# Tuning a nanobody against a bacterial ADP-ribosyltransferase family protein

The target is a HYD1 signature containing ADP-ribosyltransferase family protein from Gammaproteobacteria, or possibly one domain of it.

Target sequence: MRVRHYTNRKGSNGIEESRKIIARDNNRIYVESASKKPLSPVEAEGKYQLKPGKSKDYVEFDVSESKTELVENPRYHTDELTIKGDFELDDDCNLKVTRRR

Starting nanobody: QVQLVESGGGLVQAGGSLRLACIASGRTFEDYHMAWFRQAPGKEREFVAAIISTGDLTYYGESVKGRFTISRDNAKNTVYLQMNRLKPEDTAVYFCAATKRRIIRIVDPSDYDFWGQGTQVTVSS

Modelled complex:
């Protein structure tokens, strides 16, 4: 499946250089389906509780559904799509980095 | 204490369509994540599609993307699988599955707690 991960410029540059996404909160990488229109920076900050002004970029890549987990957010009772642990981006993942201002 | 009953299976020619239904009996259908799995003879159970309890997120196995559509009707306690452009390789027993777990591996049948008896789909060339 194709997924999208929101990040800041330091994160998008680091991912592009290392081809690795480091898990943060709860040892998970939070993603959404890339089939949906990308969230605006403000929308992404609200949805993923990110620091204001830090979620301007996003990366898109392919991941096996078998590497994903659906996790309920206990505060909002919303389901979040995640990858558990750090994720190595191989050549077949079709990594695309989008930088926004 | 949810019981799941599939229907709508049958024999269809390649390129045809079928619509499967899974009717849940029991309380709190709206709280369940629902999925379809399939199993062909001699193969392991394969993930087909899932829809979360709120109905706003859907997931598809790679082999069925763009051809199958999962949906739910909470008023009728029913989940549907619309299967279009059917191929002989879609021939299998199709199972409805349900879970309320807070953390699920969507494609993993071991994370689903309740299962139907299955309905046979046969696609002839």
């Amino acid at each position: 499946m194709r997924v999208r991960h929101y990040t800041n410029r330091k994160g998008s540059n680091g991912i592009e250089e290392s081809r690795k996404i480091i898990a943060r909160d709860n040892n998970r990488i939070y993603v959404e389906s890339a089939s949906k229109k990308p969230l605006s920076p403000v929308e992404a900050e609200g949805k993923y509780q990110l620091k204001p002004g830090k979620s301007k970029d996003y990366v898109e890549f392919d991941v096996s559904e078998s590497k994903t987990e659906l996790v309920e957010n206990p505060r909002y009772h919303t389901d979040e799509l995640t990858i558990k642990g750090d994720f190595e981006l191989d050549d077949d993942c079709n990594l695309k980095v989008t930088r926004r201002r | 204490q949810v019981q799941l009953v599939e229907s709508g299976g049958g024999l269809v020619q390649a390129g045809g369509s079928l619509r499967l239904a899974c009717i849940a009996s029991g309380r709190t259908f709206e709280d369940y994540h629902m999925a379809w799995f399939r199993q062909a003879p001699g193969k392991e159970r394969e993930f087909v599609a899932a829809i979360i309890s709120t109905g706003d997120l859907t997931y598809y196995g790679e082999s069925v993307k763009g051809r199958f559509t999962i949906s739910r009707d909470n008023a009728k306690n029913t989940v549907y699988l619309q299967m279009n452009r059917l191929k002989p390789e879609d021939t299998a027993v199709y199972f409805c599955a349900a879970t309320k777990r807070r953390i699920i591996r969507i494609v993993d049948p071991s994370d689903y707690d309740f299962w139907g008896q299955g309905t046979q789909v046969t696609v002839s060339s």

The site comprises the target's strand residues M1, R28, T68 to E72, H77 to D79 and L81, and its loop residues S33, K36, E65 and S66. Numbering is sequential along each chain and follows no antibody scheme.

Every structure and outcome here reflects a computed picture of the interface, and none comes from an experiment. Each design changes the current lead, the best nanobody so far, and is compared with it. The starting nanobody has no reliably modelled position on the target.

## The nanobody's loops

What happens with H33S in CDR1 plus I103N and I106L in CDR3?

The design is predicted to impair binding. It removes a ring, makes a hydrophobic position polar and shifts a side-chain branch. Neither version is placed reliably, so contacts cannot explain the result.

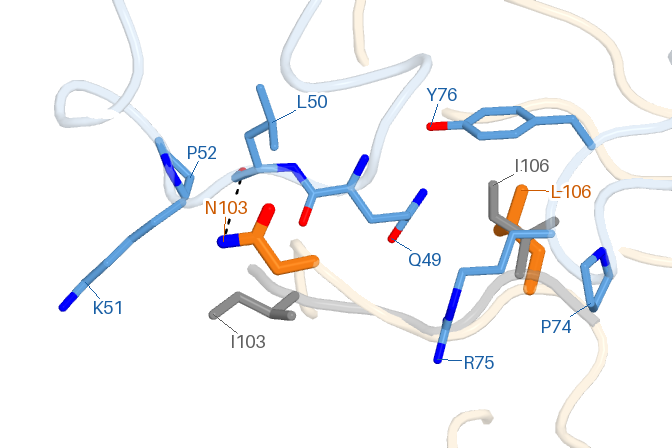
I103N and I106L near target Q49 to P52 and P74 to Y76, with the old binder overlaid on the new pose, old side chains gray, new ones orange and target residues blue. Only one of the repeated predictions is pictured each time, with dashes for its possible hydrogen bonds; the discussion ignores those that don't recur across predictions.

How does L57Y in CDR2 fare alongside R102S in CDR3?

The pair is predicted to be damaging. CDR2 gains an aromatic ring and CDR3 loses a positive charge, while the placement stays uncertain.

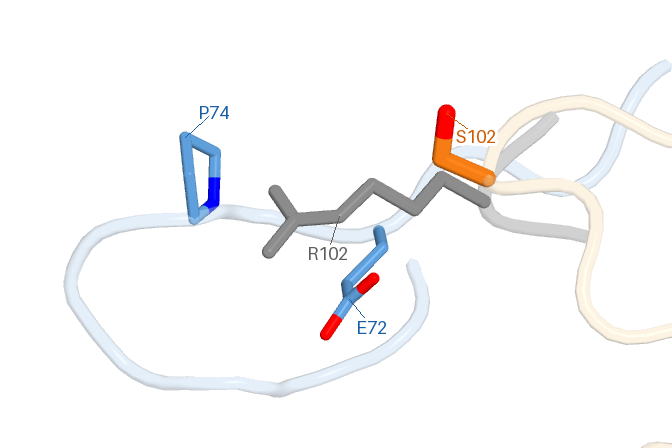
R102S beside target E72 and P74.

What follows from G55S in CDR2 with I103T and R105P in CDR3?

These changes are predicted to impair binding. Losing glycine and adding proline both restrict the backbone, which may disfavor useful loop shapes, but no dependable pose confirms this.

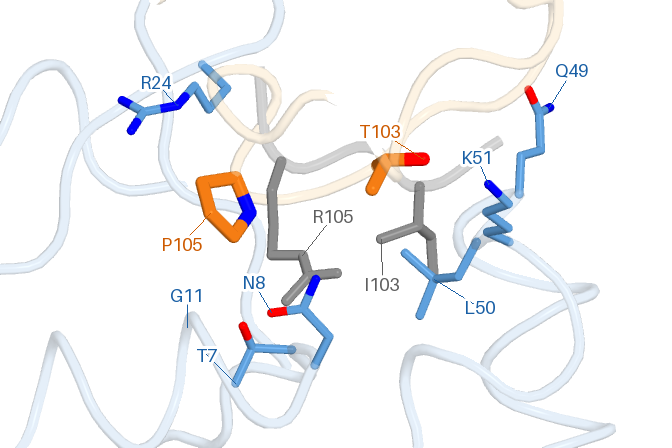
I103T and R105P near target T7, N8, R24 and Q49 to K51, with the old binder overlaid.

How do S53D in CDR2 and R102S and I103F in CDR3 affect the nanobody?

Together they are predicted to be damaging. The loops become more negative and position 103 bulkier, with no trustworthy contacts to show which matters.

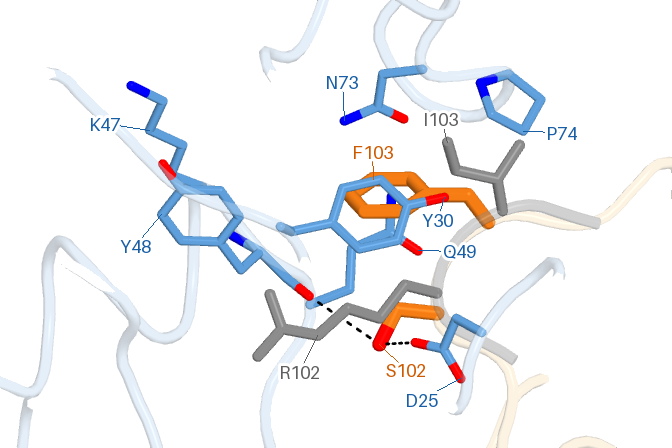
I103F and R102S near target D25, Y30, K47 to Q49, N73 and P74, with the old binder overlaid.

What about Y59E in CDR2, combined with I103F and I106W?

Predicted binding is impaired. An acid replaces an aromatic ring in CDR2 while CDR3 acquires large rings, and the nanobody's position remains unresolved.

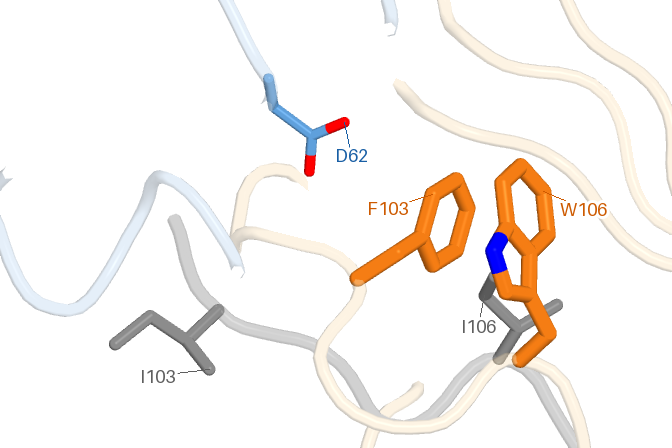
I103F and I106W near target D62, with the old binder overlaid.

Do I52R in CDR2 and I104F and I106L in CDR3 help or hurt?

They are predicted to impair binding. Isoleucines give way to a long cation, a ring and a differently branched isomer, but the uncertain pose leaves the cause open.

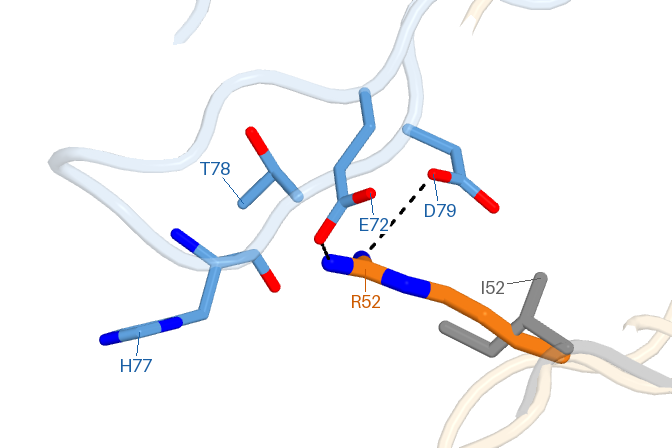
I52R near target E72 and H77 to D79, with the old binder overlaid.

What is the effect of I52L with R102N?

This design is predicted to be damaging. Position 52 stays hydrophobic while 102 becomes shorter and neutral, and there is no settled interface to interpret.

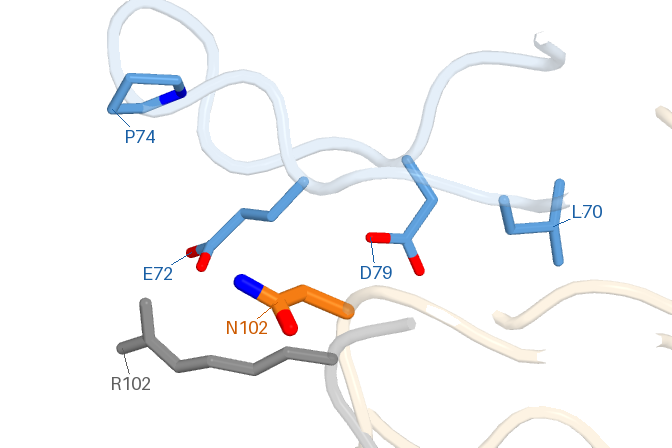
R102N with target L70, E72, P74 and D79.

What does H33N do alone?

It is predicted to impair binding. Asparagine can still hydrogen bond, so histidine's ring may be useful in CDR1, although neither version supplies reliable contacts.

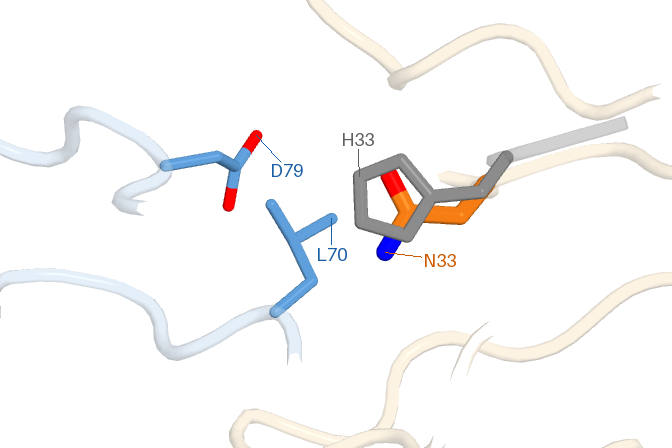
H33N beside target L70 and D79.

## Where CDR2 and CDR3 face the target

How does the nanobody respond to I52V and I103T?

The combination is predicted to be damaging. Both side chains shrink but keep their branch near the backbone. The placement is too doubtful to offer a reason, and the starting sequence remains the current lead.

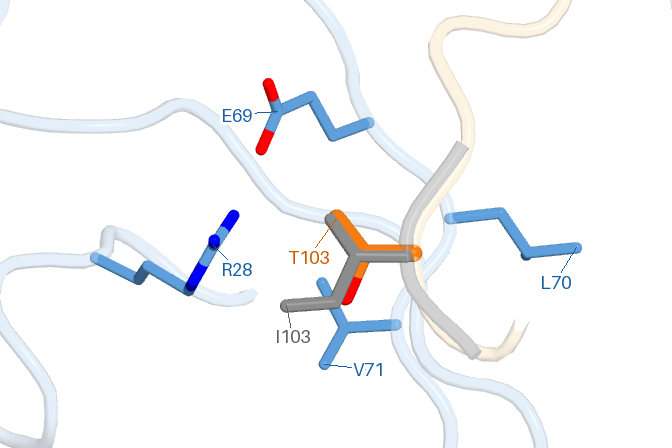
I103T with target R28 and E69 to V71.

What comes of Y59N together with R102L?

They are predicted to impair binding. CDR2 trades a ring for a small amide and CDR3 trades a charge for a hydrophobe, without a credible pose to explain the loss.

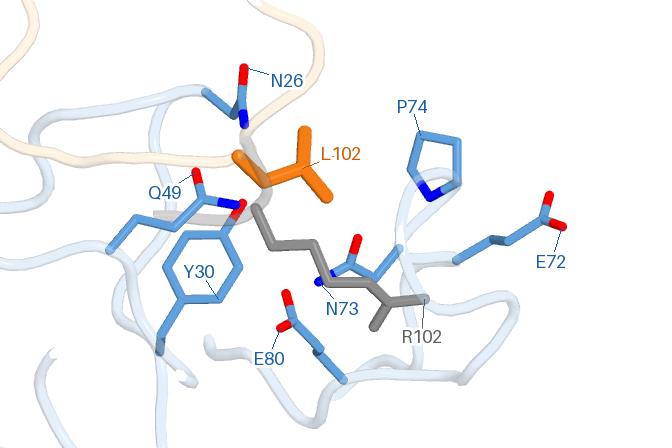
R102L near target N26, Y30, Q49 and E72 to P74, with the old binder overlaid.

What does I106M do in CDR3?

It is predicted to improve binding greatly, and this design becomes the current lead. The nanobody now has a well-defined modelled position, with its M106 resting against target L70. Isoleucine branches close to the backbone, whereas methionine is longer, unbranched and flexible, so it plausibly fits against the leucine more easily.

Because the change comes alone, it earns the credit. Leucine and tryptophan at 106 appear only in poorer designs with other changes, so their own effects are unknown.

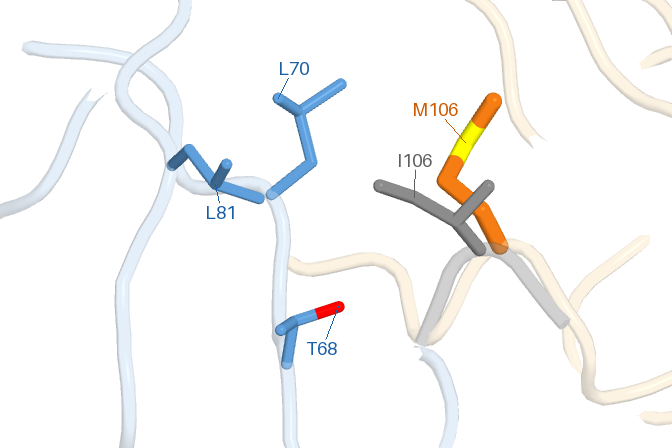
I106M with target T68, L70 and L81.

How do Y59F in CDR2 and V107T in CDR3 fare?

The pair is predicted to be advantageous, and both changes carry forward. Binder F59 lies against target M1, E65 and L81, as the tyrosine does, and binder T107 keeps valine's contacts with target E65 and S66. Elsewhere, the backbone of binder framework residue Y60 gains a hydrogen bond to target E65, while binder I103 loses contact with target E69.

Dropping a hydroxyl at 59 may suit the target's nonpolar M1 and L81, and adding one at 107 may suit its polar E65 and S66. The design does not separate these contributions.

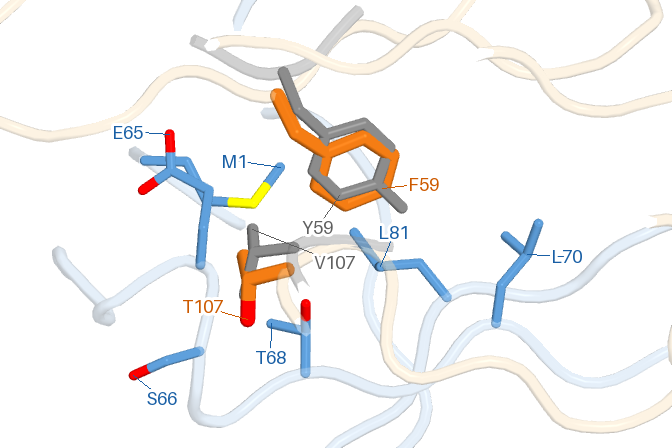
Y59F and V107T with target M1, E65, S66, T68, L70 and L81.

What happens when CDR2 takes I52V, S53E and F59I?

The design is predicted to impair binding severely and is set aside. Binder V52 still touches target L70. At binder position 53, however, a serine that only grazes target D79 becomes a glutamate, putting like charges close together. Binder I59 keeps target M1 and E65 but no longer reaches L81, and the hydrogen bond from binder Y60 to target E65 disappears.

The binder's D56 backbone gains a hydrogen bond to target K36, and its I104 gains packing against target L70. Charge repulsion and the loss of the ring probably outweigh these gains, though their shares are unknown.

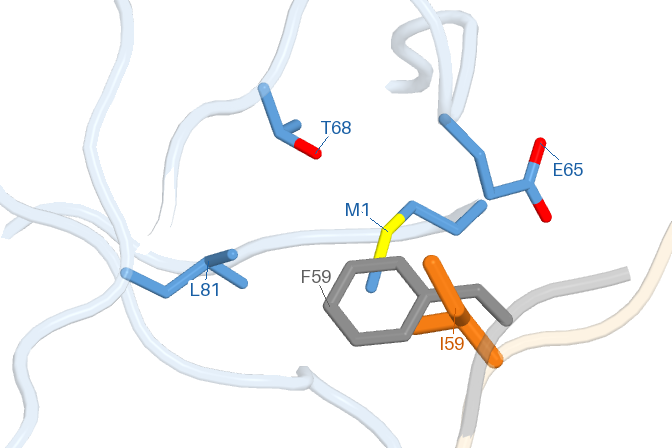
F59I with target M1, E65, T68 and L81.

## The target's strands and neighboring loop

What results from S53R in CDR2 with I103T and I104V in CDR3?

The set is predicted to improve binding and forms the new current lead. In place of serine's glancing contact, binder R53 makes salt bridges with target E72 and D79 and a hydrogen bond to the backbone of target H77. Binder position 103 shifts its packing from target V71 to E69. Binder V104 keeps the main-chain hydrogen bond with target L70, an interaction that does not directly involve the side chain.

Arginine's reach and positive charge suit this acidic patch and offer a likely explanation, but the CDR3 changes may also contribute.

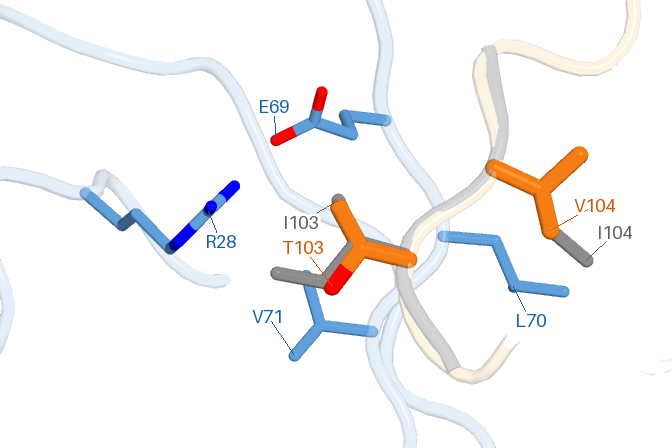
I103T and I104V with target R28 and E69 to V71.

How do R53H and R102K compare with the current lead?

They are predicted to be tolerated, leaving binding about the same, and the current lead keeps its arginines. Binder H53 hydrogen bonds to target D79, giving up arginine's salt bridges and its bond to target H77. Binder K102 preserves the packing and main-chain hydrogen bond with target E72 and adds a salt bridge to it. Meanwhile, binder D56 loses its salt bridge with target K36.

The lysine may compensate by taking over the charge pairing with target E72, so this result does not show that either change is neutral alone.

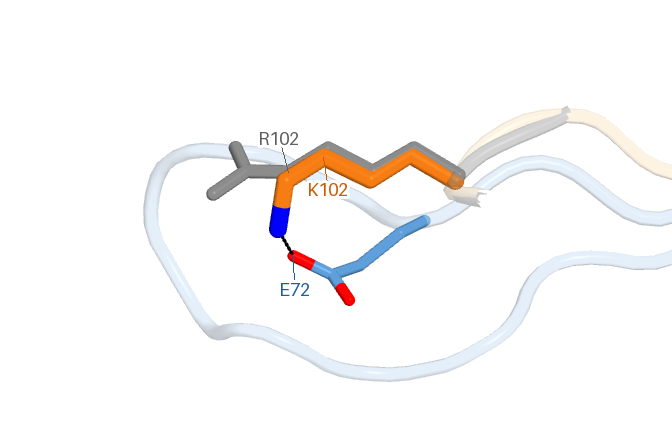
R102K beside target E72.

What do R53K and F59R do in CDR2?

They are predicted to be highly damaging, and neither is kept. Binder K53 retains the salt bridges with target E72 and D79 but lacks the bond to the target's H77 backbone. Binder R59 touches target M1 and E65 and forms a salt bridge with the latter, but loses target L81.

The effects spread. Binder R102 gains a salt bridge with target E72, but binder L57 leaves target L81, and target E65 loses both its hydrogen bond with binder Y60 and its packing with binder T107. A charge at 59 probably disturbs a partly hydrophobic patch by more than new ion pairs can repay, although K53 may share the blame.

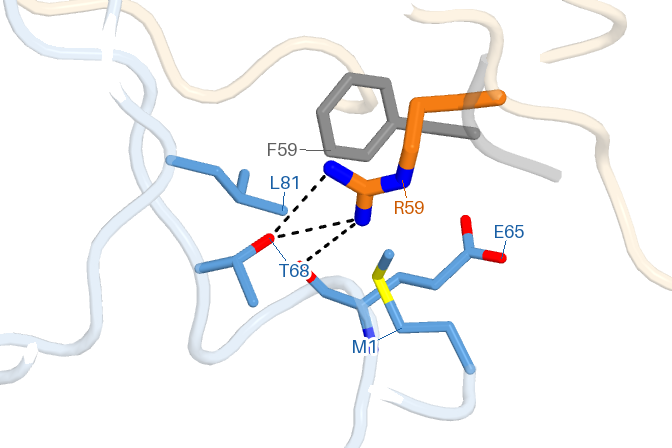
F59R with target M1, E65, T68 and L81.

What is the effect of T107K in CDR3?

It is predicted to impair binding, so threonine stays. Binder K107 still touches target E65 and forms a salt bridge with it, but loses target S66. The binder's framework also gives up the Y60 backbone hydrogen bond and the K65 salt bridge, both to target E65, while binder R53 gains packing against target D79.

The new lysine seems to compete for a glutamate that already has partners, displacing more than it adds.

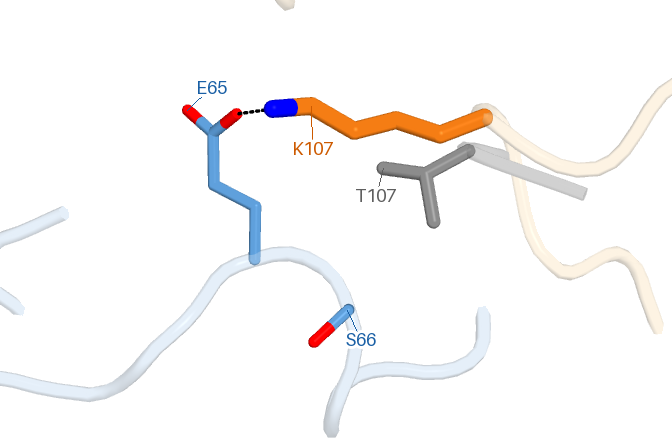
T107K beside target E65 and S66.

## The whole interface

The best design carries S53R, Y59F, I103T, I104V, I106M and V107T. It has a confidently modelled interface and is predicted to bind far better than the starting nanobody.

Final sequence: QVQLVESGGGLVQAGGSLRLACIASGRTFEDYHMAWFRQAPGKEREFVAAIIRTGDLTFYGESVKGRFTISRDNAKNTVYLQMNRLKPEDTAVYFCAATKRRTVRMTDPSDYDFWGQGTQVTVSS

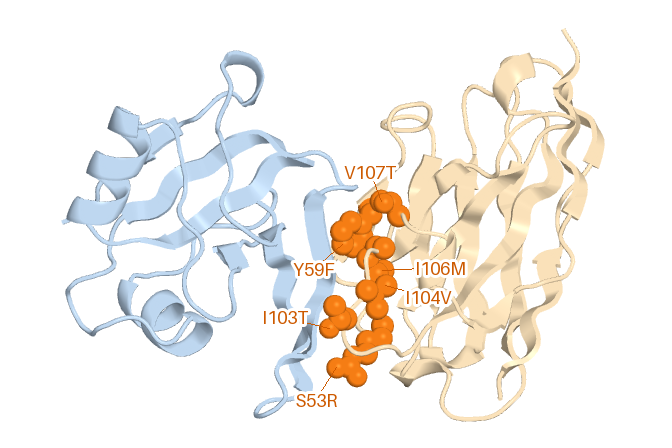
The final complex, with the target pale blue, the binder pale orange and side chains that differ from the start as orange spheres.

The predictions favor a hydrophobic center over target L70 and L81. Binder M106, H33 and I52 cover the former, and binder L57 and F59 cover the latter. Flexible methionine at 106 has the clearest support, and histidine is preferred to asparagine at 33. Phenylalanine appears to suit 59, though that evidence comes from combined changes.

Along the target's strand, the favored design pairs the backbones of binder R102 and V104 with target E72 and L70, while binder T103 and R105 rest on target E69. Around this center, the predictions favor complementary polar groups: arginine at binder 53 for target E72 and D79, aspartate at binder 56 for target K36, and a small, neutral threonine at binder 107 beside target E65 and S66.

They argue against an acid at binder 53, replacements at 59 that abandon target L81, and lysine at 107. Target E65 appears best left to the framework's Y60 and K65, since the designs that give it an additional salt bridge are predicted to bind less well.